The binder, an antibody Fv, covers a patch of strands and adjoining loops on a tail protein from a viral metagenome, where acidic side chains lie among tyrosines and small hydrophobic residues. The structures and outcomes described here are all computed, and none has been measured.

The target, possibly one domain of the protein, is: MPIYASPLRSDVAYMIDDQPIVFHRYILITGDGVDTGNSWQWNASYKGRIDPLGQNVWFSQKNVLGETAKRVYTVLLPYTAVGLDTGDKMELYTIGGVSRGTFTVLYVDEYYDSSGSAWKVEANVERWQG

The starting design is: VH: QVQLVQSGAEVKKPGSSVKVSCKASGGSFSNYQIIWVRQAPGQGLEWMGRIIPILNIINYAQKFQGRVTITADKSTTTAYMELSSLRSEDTAVYYCARSALSRRRPGYDDWGQGTLVTVSS VL: DIQMTQSPSTLSASVGDRVTITCRASQSISDYLAWYQQKPGKAPKLLIYKASNLQSGVPSRFSGSGSGTEFTLTISSLQPDDFATYYCQQDHRGLSTFGQGTKLEIK

Here is the predicted structure of the unmutated complex.
């Protein structure tokens, strides 16, 4: 079991270890000598948790008429994920190596304690069609 | 360049409600949040709340909890702020503003022209 | 909610002066602090984001500094166009707060 200086960080680690998913973060690199335009560079990896319900984090949802109804997921990440940002991609795997697909980060919420130390990162993500 | 265009001035009686609109002309709500800020005559800026339309995430300042409702319509790229149980102290210019969701470039860099709401008997 | 306290409330200065406005947060907000300028009858204009980053199109005589709970906005050589009201704003987590404002007046 991990031991952290902050009790809040320890609580987050326990929640993740219940059903861990491995998240590989990629950031966009453009104009980097690649003829195909955009390329994605691995930046970091985290153990985290993803909400399997997807339907629920947001609601009062009225009307998203029209187009495709895209499912949004909430992910829980350790404090080391500070720096994750809108537009990043994350490739998700179970600990046993089973792919859960690639997701685009839509929004990130960073949680800090009263001393200013980060203790949790939460993100909203949607499945990337790639 | 996005322009945030707000609905026109309103005169209201105490106890009624007002609903101000904010349309993102020439742009979209994708990857942005819409914020509502008011300013009473001669007073400072007062943050009221925000909405992230693509996620329908909404937060209100504690002072306005229970009286304010913020909504958005993605098909028309329009956000709305409704304030109920109006009092004379609610007389103010109401602004909408837009901010990117990215945490590396925060700050309200696009503002609507403001909507004067006057509450008088 | 996090309280933001600006000082001074009013500042009189002359063209060419160096002026400093201070903003204090009731708890740490890291560097999630912005500065705005507002002239009468107009919407606020973003000057500084993330405590020290100059917004595009803002003159370099404006600068910001600070982290945690104490922040400053500095105008190195005051120009006639700079007489306005200035607000700090914390945006640490989905609930934001403005300071009460600092009116910068010509002396």

Residues are numbered sequentially along each chain, without an antibody numbering scheme. Binder residues are marked heavy or light, and unmarked residues belong to the target. At the outset, heavy CDR-H2 gathers around Y107, CDR-H3 reaches D85 and E110, and the light chain meets the stretch from E110 to Y112. Each variant is made from, and compared with, the best design so far, called the incumbent.

Light H92→W, in CDR-L3, is predicted to leave binding about unchanged. The histidine rests against Y112, whereas the larger tryptophan finds no steady partner. The pose shifts and brings heavy N31 and heavy L101 against T86, which may offset the loss. The starting design remains the incumbent.

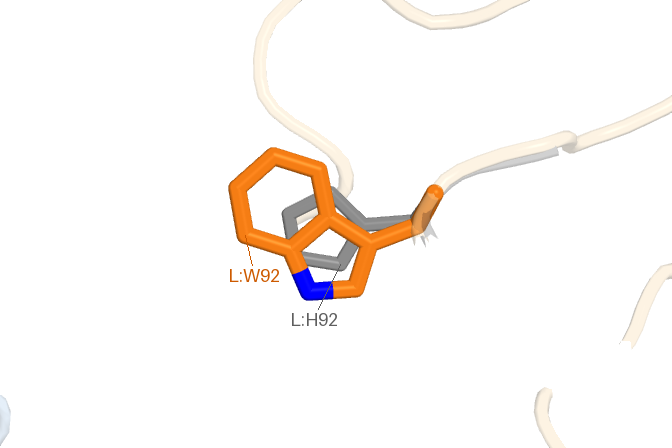
Light H92→W, with the old binder laid onto the new pose and no target residue near enough to draw; in the close-ups, old side chains are gray, new ones orange and target residues blue. In every panel, a dashed line is a polar contact in that particular model; the text goes by what most predictions agree on, which may be fewer bonds.

The light G94→R variant is predicted to bind more tightly and becomes the incumbent. Glycine at this CDR-L3 position has no steady contact, and the arginine only grazes D109. Its neighbor, light R93, however, gains a salt bridge with D109 and a hydrogen bond to the backbone of E110. The benefit may come from added positive charge beside an acidic strand, or from a change in loop shape once the flexible glycine is gone.

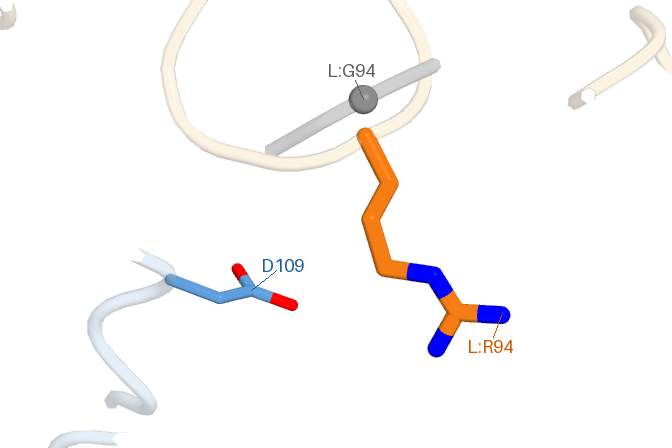
Light G94→R, shown with target D109.

Light S30→V, in CDR-L1, is expected to give a stronger binder. Where serine has no lasting contact, valine packs against Y112 and G116. Nearby, light S28 gains a backbone-to-backbone hydrogen bond with S114 and settles against S115. A compact nonpolar side chain appears to suit the tyrosine ring while letting the two loops draw together. The mutation is carried forward alongside light R94.

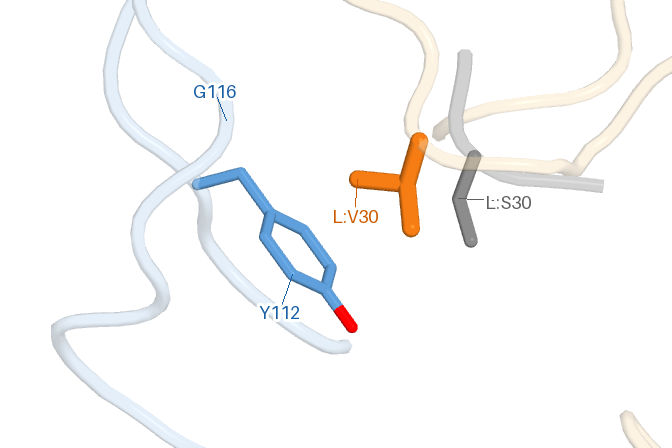
Light S30→V, shown with target Y112 and G116.

Light R93→N is predicted to be harmless, though no improvement, and is not kept. The arginine lies against D109 and Y111, forming a salt bridge with the first and a hydrogen bond with the second, while asparagine merely brushes E110. Light V30 also loses G116, but heavy R103 gains a hydrogen bond to the backbone of V108. For all its contacts, light R93 seems dispensable, perhaps because light R94 keeps a positive charge nearby.

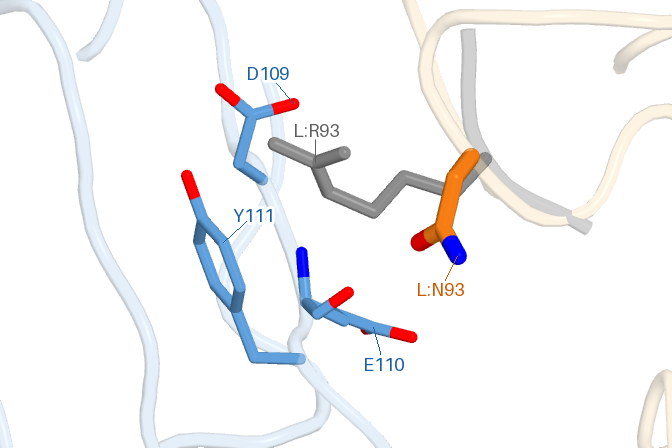
Light R93→N, shown with target D109, E110 and Y111.

With heavy R103→E, in CDR-H3, the design is predicted to bind far more weakly. The arginine packs against V108 and E110, forms a salt bridge with E110, and hydrogen-bonds to D85 through its own backbone. The glutamate variant cannot be placed reliably on the target, so its contacts are unknown. Repulsion is the likely cause, since the mutation puts a negative charge between two acidic residues. The incumbent stands.

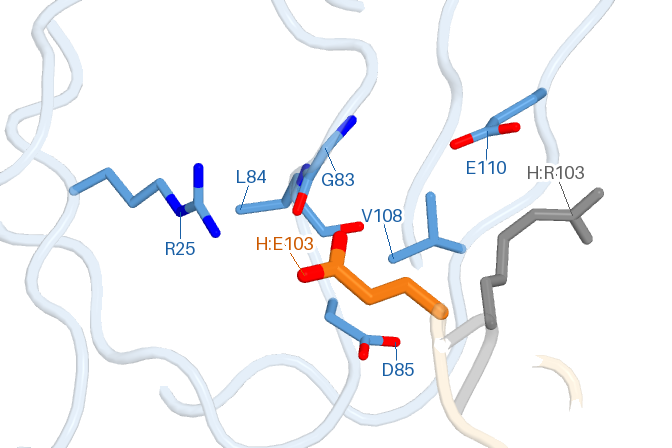
Heavy R103→E, laid onto the earlier design's pose, with target D85, V108, E110 and nearby residues.

Light D31→N makes no appreciable difference to predicted binding and is set aside. Neither side chain holds a steady contact from this CDR-L1 position, and light V30 slips off G116 at no evident cost. Removing a negative charge seems to achieve little when the residue does not engage the target.

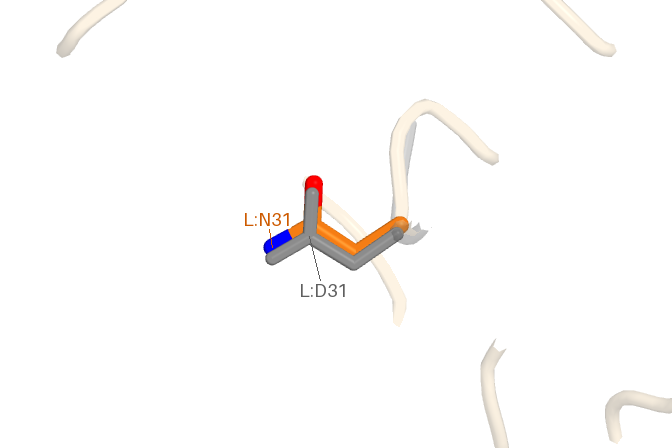
Light D31→N, with no target residue close enough to be drawn.

Light V30→L is predicted to be harmful. Leucine still packs on Y112 but lacks the valine's contact with G116. Light S28 loses its hold on both S114 and S115, and light Y32 loses its hydrogen bond to E110. The longer side chain probably props CDR-L1 away from the target, so hydrophobicity alone is not enough here. The valine stays.

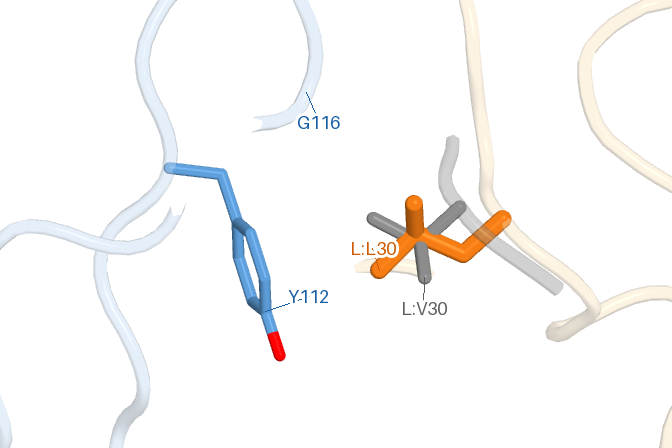
Light V30→L, shown with target Y112 and G116.

The combination heavy I54→L + heavy S102→T + light V30→S is expected to bind about as well as the incumbent, which it does not replace. In CDR-H2, leucine packs against L106, which isoleucine hardly reaches. In CDR-H3, threonine keeps the serine's hydrogen bond to D85, while the light-chain serine gives up Y112 and G116. As the pose shifts, heavy R103 trades its V108 packing and its E110 packing and salt bridge for packing on D85. Heavy L101 meets T86, and light R93 meets Y112. Gains and losses may cancel, but the share of each mutation cannot be separated.

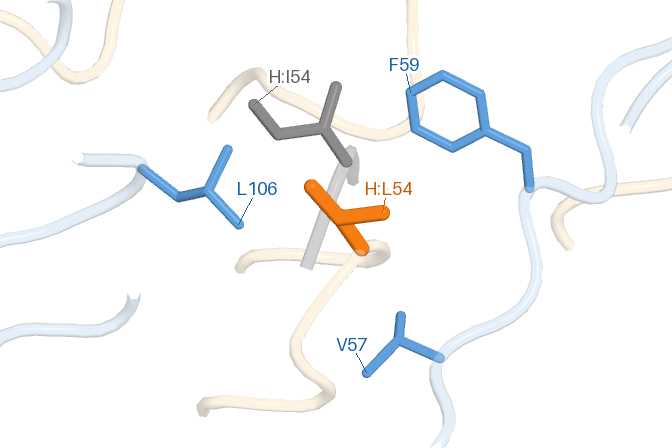
Heavy I54→L, shown with target V57, F59 and L106.

Heavy L55→Y is expected to make a much weaker binder and is discarded. This CDR-H2 leucine nestles among V72, L106, Y107 and N124, whereas the tyrosine variant yields no dependable pose. A plausible reading is that this largely nonpolar hollow accepts a branched aliphatic side chain but has no room for a long, rigid ring tipped with a hydroxyl.

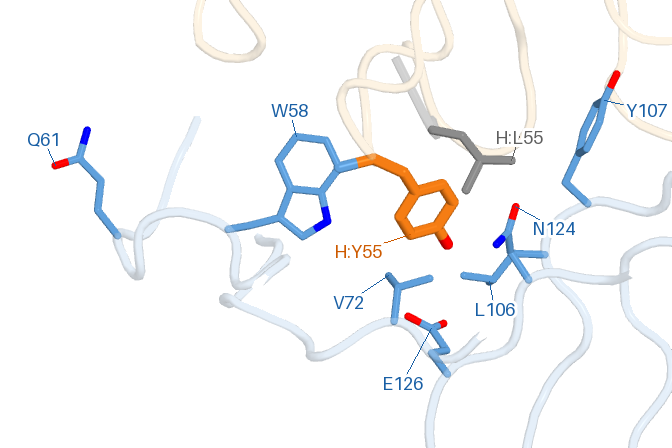
Heavy L55→Y, shown with target V72, L106, Y107, N124 and surrounding residues.

Predicted binding weakens with heavy R50→P, so the incumbent is retained. The arginine, in CDR-H2, hydrogen-bonds to Y107, while proline makes no steady contact. Light R94 moves in to pack on and hydrogen-bond with Y107, but packing is lost between heavy R103 and V108, light S28 and S115, and light V30 and G116. Such scattered losses suggest that proline, which constrains the backbone and cannot donate a hydrogen bond, disturbs the overall fit.

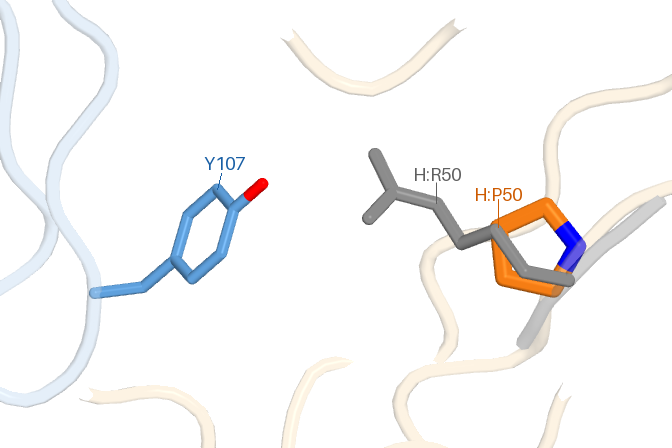
Heavy R50→P, shown with target Y107.

The variant heavy S102→T + light V30→S + light H92→Y is predicted to bind more weakly and is not adopted. Threonine preserves the bond to D85, but serine abandons Y112 and G116, and tyrosine only skims Y112, where histidine packs. In the shifted pose, heavy L101 gains T86 and light R93 gains Y112. Meanwhile, heavy R103 stops packing on V108 and E110, and light S28 loses its backbone bond to S114. Loosening two contacts with Y112 at once may contribute, although no single mutation can be blamed.

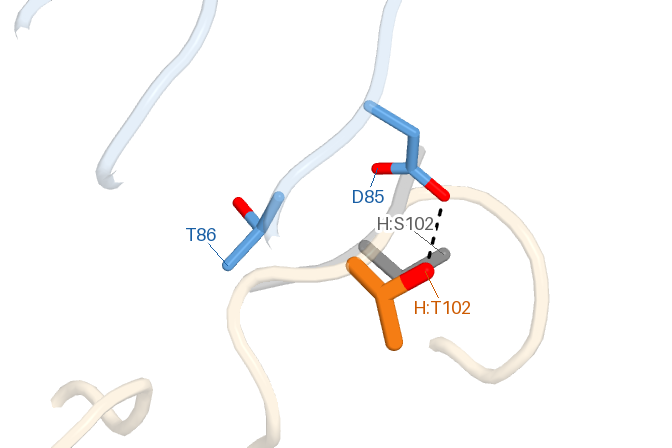
Heavy S102→T, shown with target D85 and T86.

Light S28→N leaves the predicted strength of binding much as it is. Serine bonds backbone to backbone with S114 and packs on S115. Asparagine instead hydrogen-bonds to the backbone of S115 and packs on S115 and G116. This target loop apparently accepts either small polar residue, and the incumbent keeps its serine.

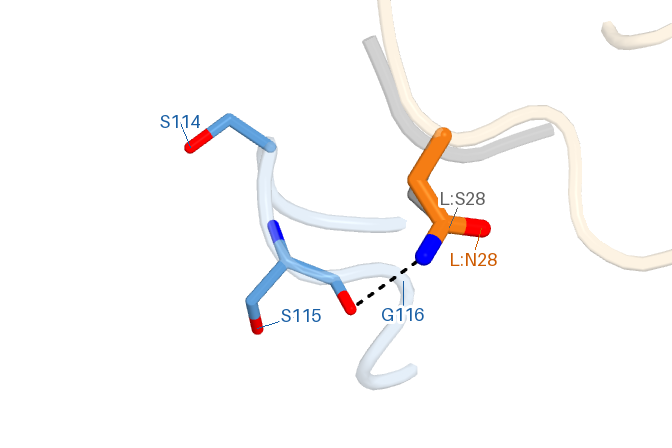
Light S28→N, shown with target S114, S115 and G116.

On its own, heavy S102→T is predicted to be neutral and is not carried forward. Both side chains offer a hydroxyl to D85, and a new hydrogen bond from heavy R103 to the backbone of V108 brings no clear benefit. The threonine is therefore unlikely to be the main reason that its combination with light V30→S + light H92→Y fares poorly.

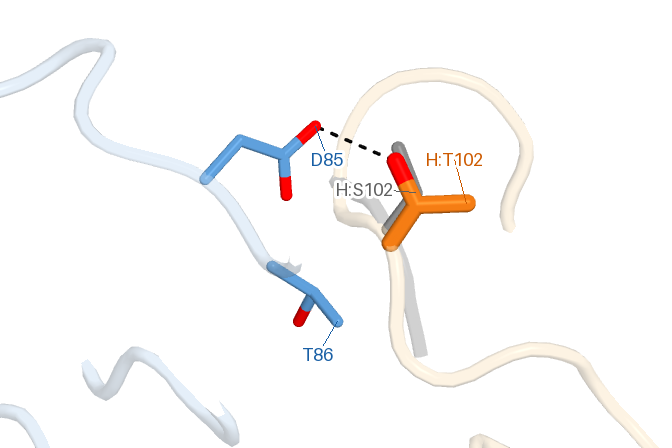
Heavy S102→T as a single mutation, shown with target D85 and T86.

Heavy R104→Y, in CDR-H3, is predicted to be very harmful. The arginine packs on D85 and forms a salt bridge with it, despite lying close to the like-charged R25. With tyrosine, no trustworthy pose emerges. The pairing with D85 probably outweighs any repulsion from R25, and a neutral ring cannot reproduce it. The arginine is retained.

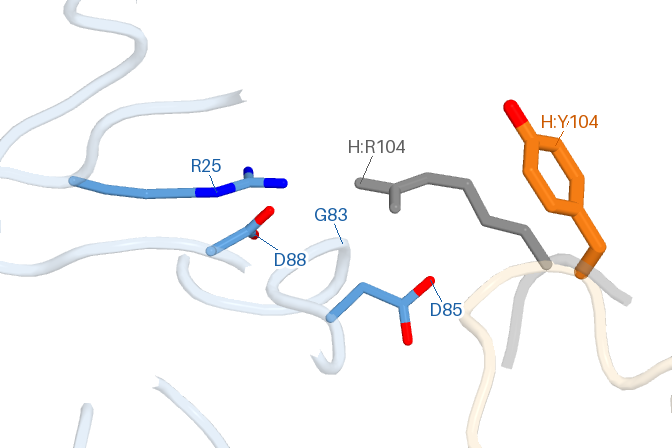
Heavy R104→Y, laid onto the earlier design's pose, with target R25, G83, D85 and D88.

Together, heavy S102→M + light H92→I + light R93→N are predicted to bind more tightly, and this variant becomes the incumbent. Methionine exchanges the serine's hydrogen bond to D85 for packing on T86, and isoleucine takes over the histidine's packing on Y112. Asparagine gives up the arginine's contacts with D109 and Y111 and only lightly touches E110 and Y112. Light Q27 gains contact with S114, and D109 has a salt-bridge partner in light R94. Since light R93→N alone changes little, the two nonpolar substitutions are plausible contributors, but neither is tested separately.

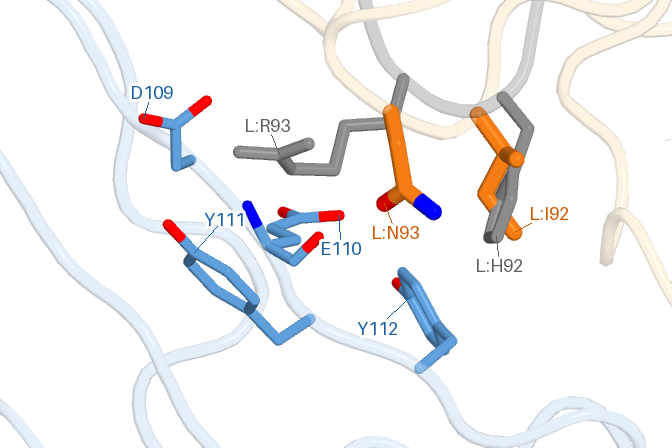
Light R93→N + light H92→I, shown with target D109, E110, Y111 and Y112.

The best design overall thus carries heavy S102→M + light S30→V + light H92→I + light R93→N + light G94→R. Its interface is modelled with confidence, and it is predicted to bind far more tightly than the starting design.

Its sequence is: VH: QVQLVQSGAEVKKPGSSVKVSCKASGGSFSNYQIIWVRQAPGQGLEWMGRIIPILNIINYAQKFQGRVTITADKSTTTAYMELSSLRSEDTAVYYCARSALMRRRPGYDDWGQGTLVTVSS VL: DIQMTQSPSTLSASVGDRVTITCRASQSIVDYLAWYQQKPGKAPKLLIYKASNLQSGVPSRFSGSGSGTEFTLTISSLQPDDFATYYCQQDINRLSTFGQGTKLEIK

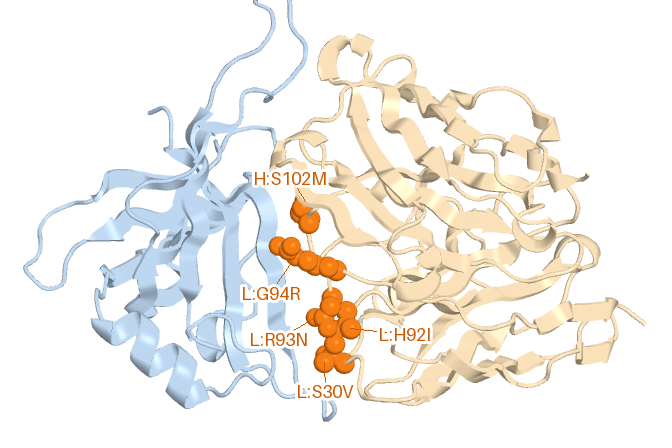
The final complex, with the target in pale blue, the binder in pale orange and the side chains that differ from the start as orange spheres.

Against this target, the predictions favor arginines facing the acidic residues: heavy R104 at D85, heavy R103 at E110 and light R94 near D109. Around Y107, they favor a hydrogen-bonding arginine at heavy 50 and aliphatic packing, notably leucine at heavy 55 in the hollow beside V72 and N124. At Y112, a compact valine at light 30 does well, with a small polar residue at light 28 against the adjoining loop. Isoleucine at light 92 and methionine at heavy 102, on T86, are supported only as part of a combination, while light 31 and light 93 tolerate asparagine. The changes to avoid are a negative charge at heavy 103, tyrosine at heavy 104 or heavy 55, proline at heavy 50 and the longer leucine at light 30.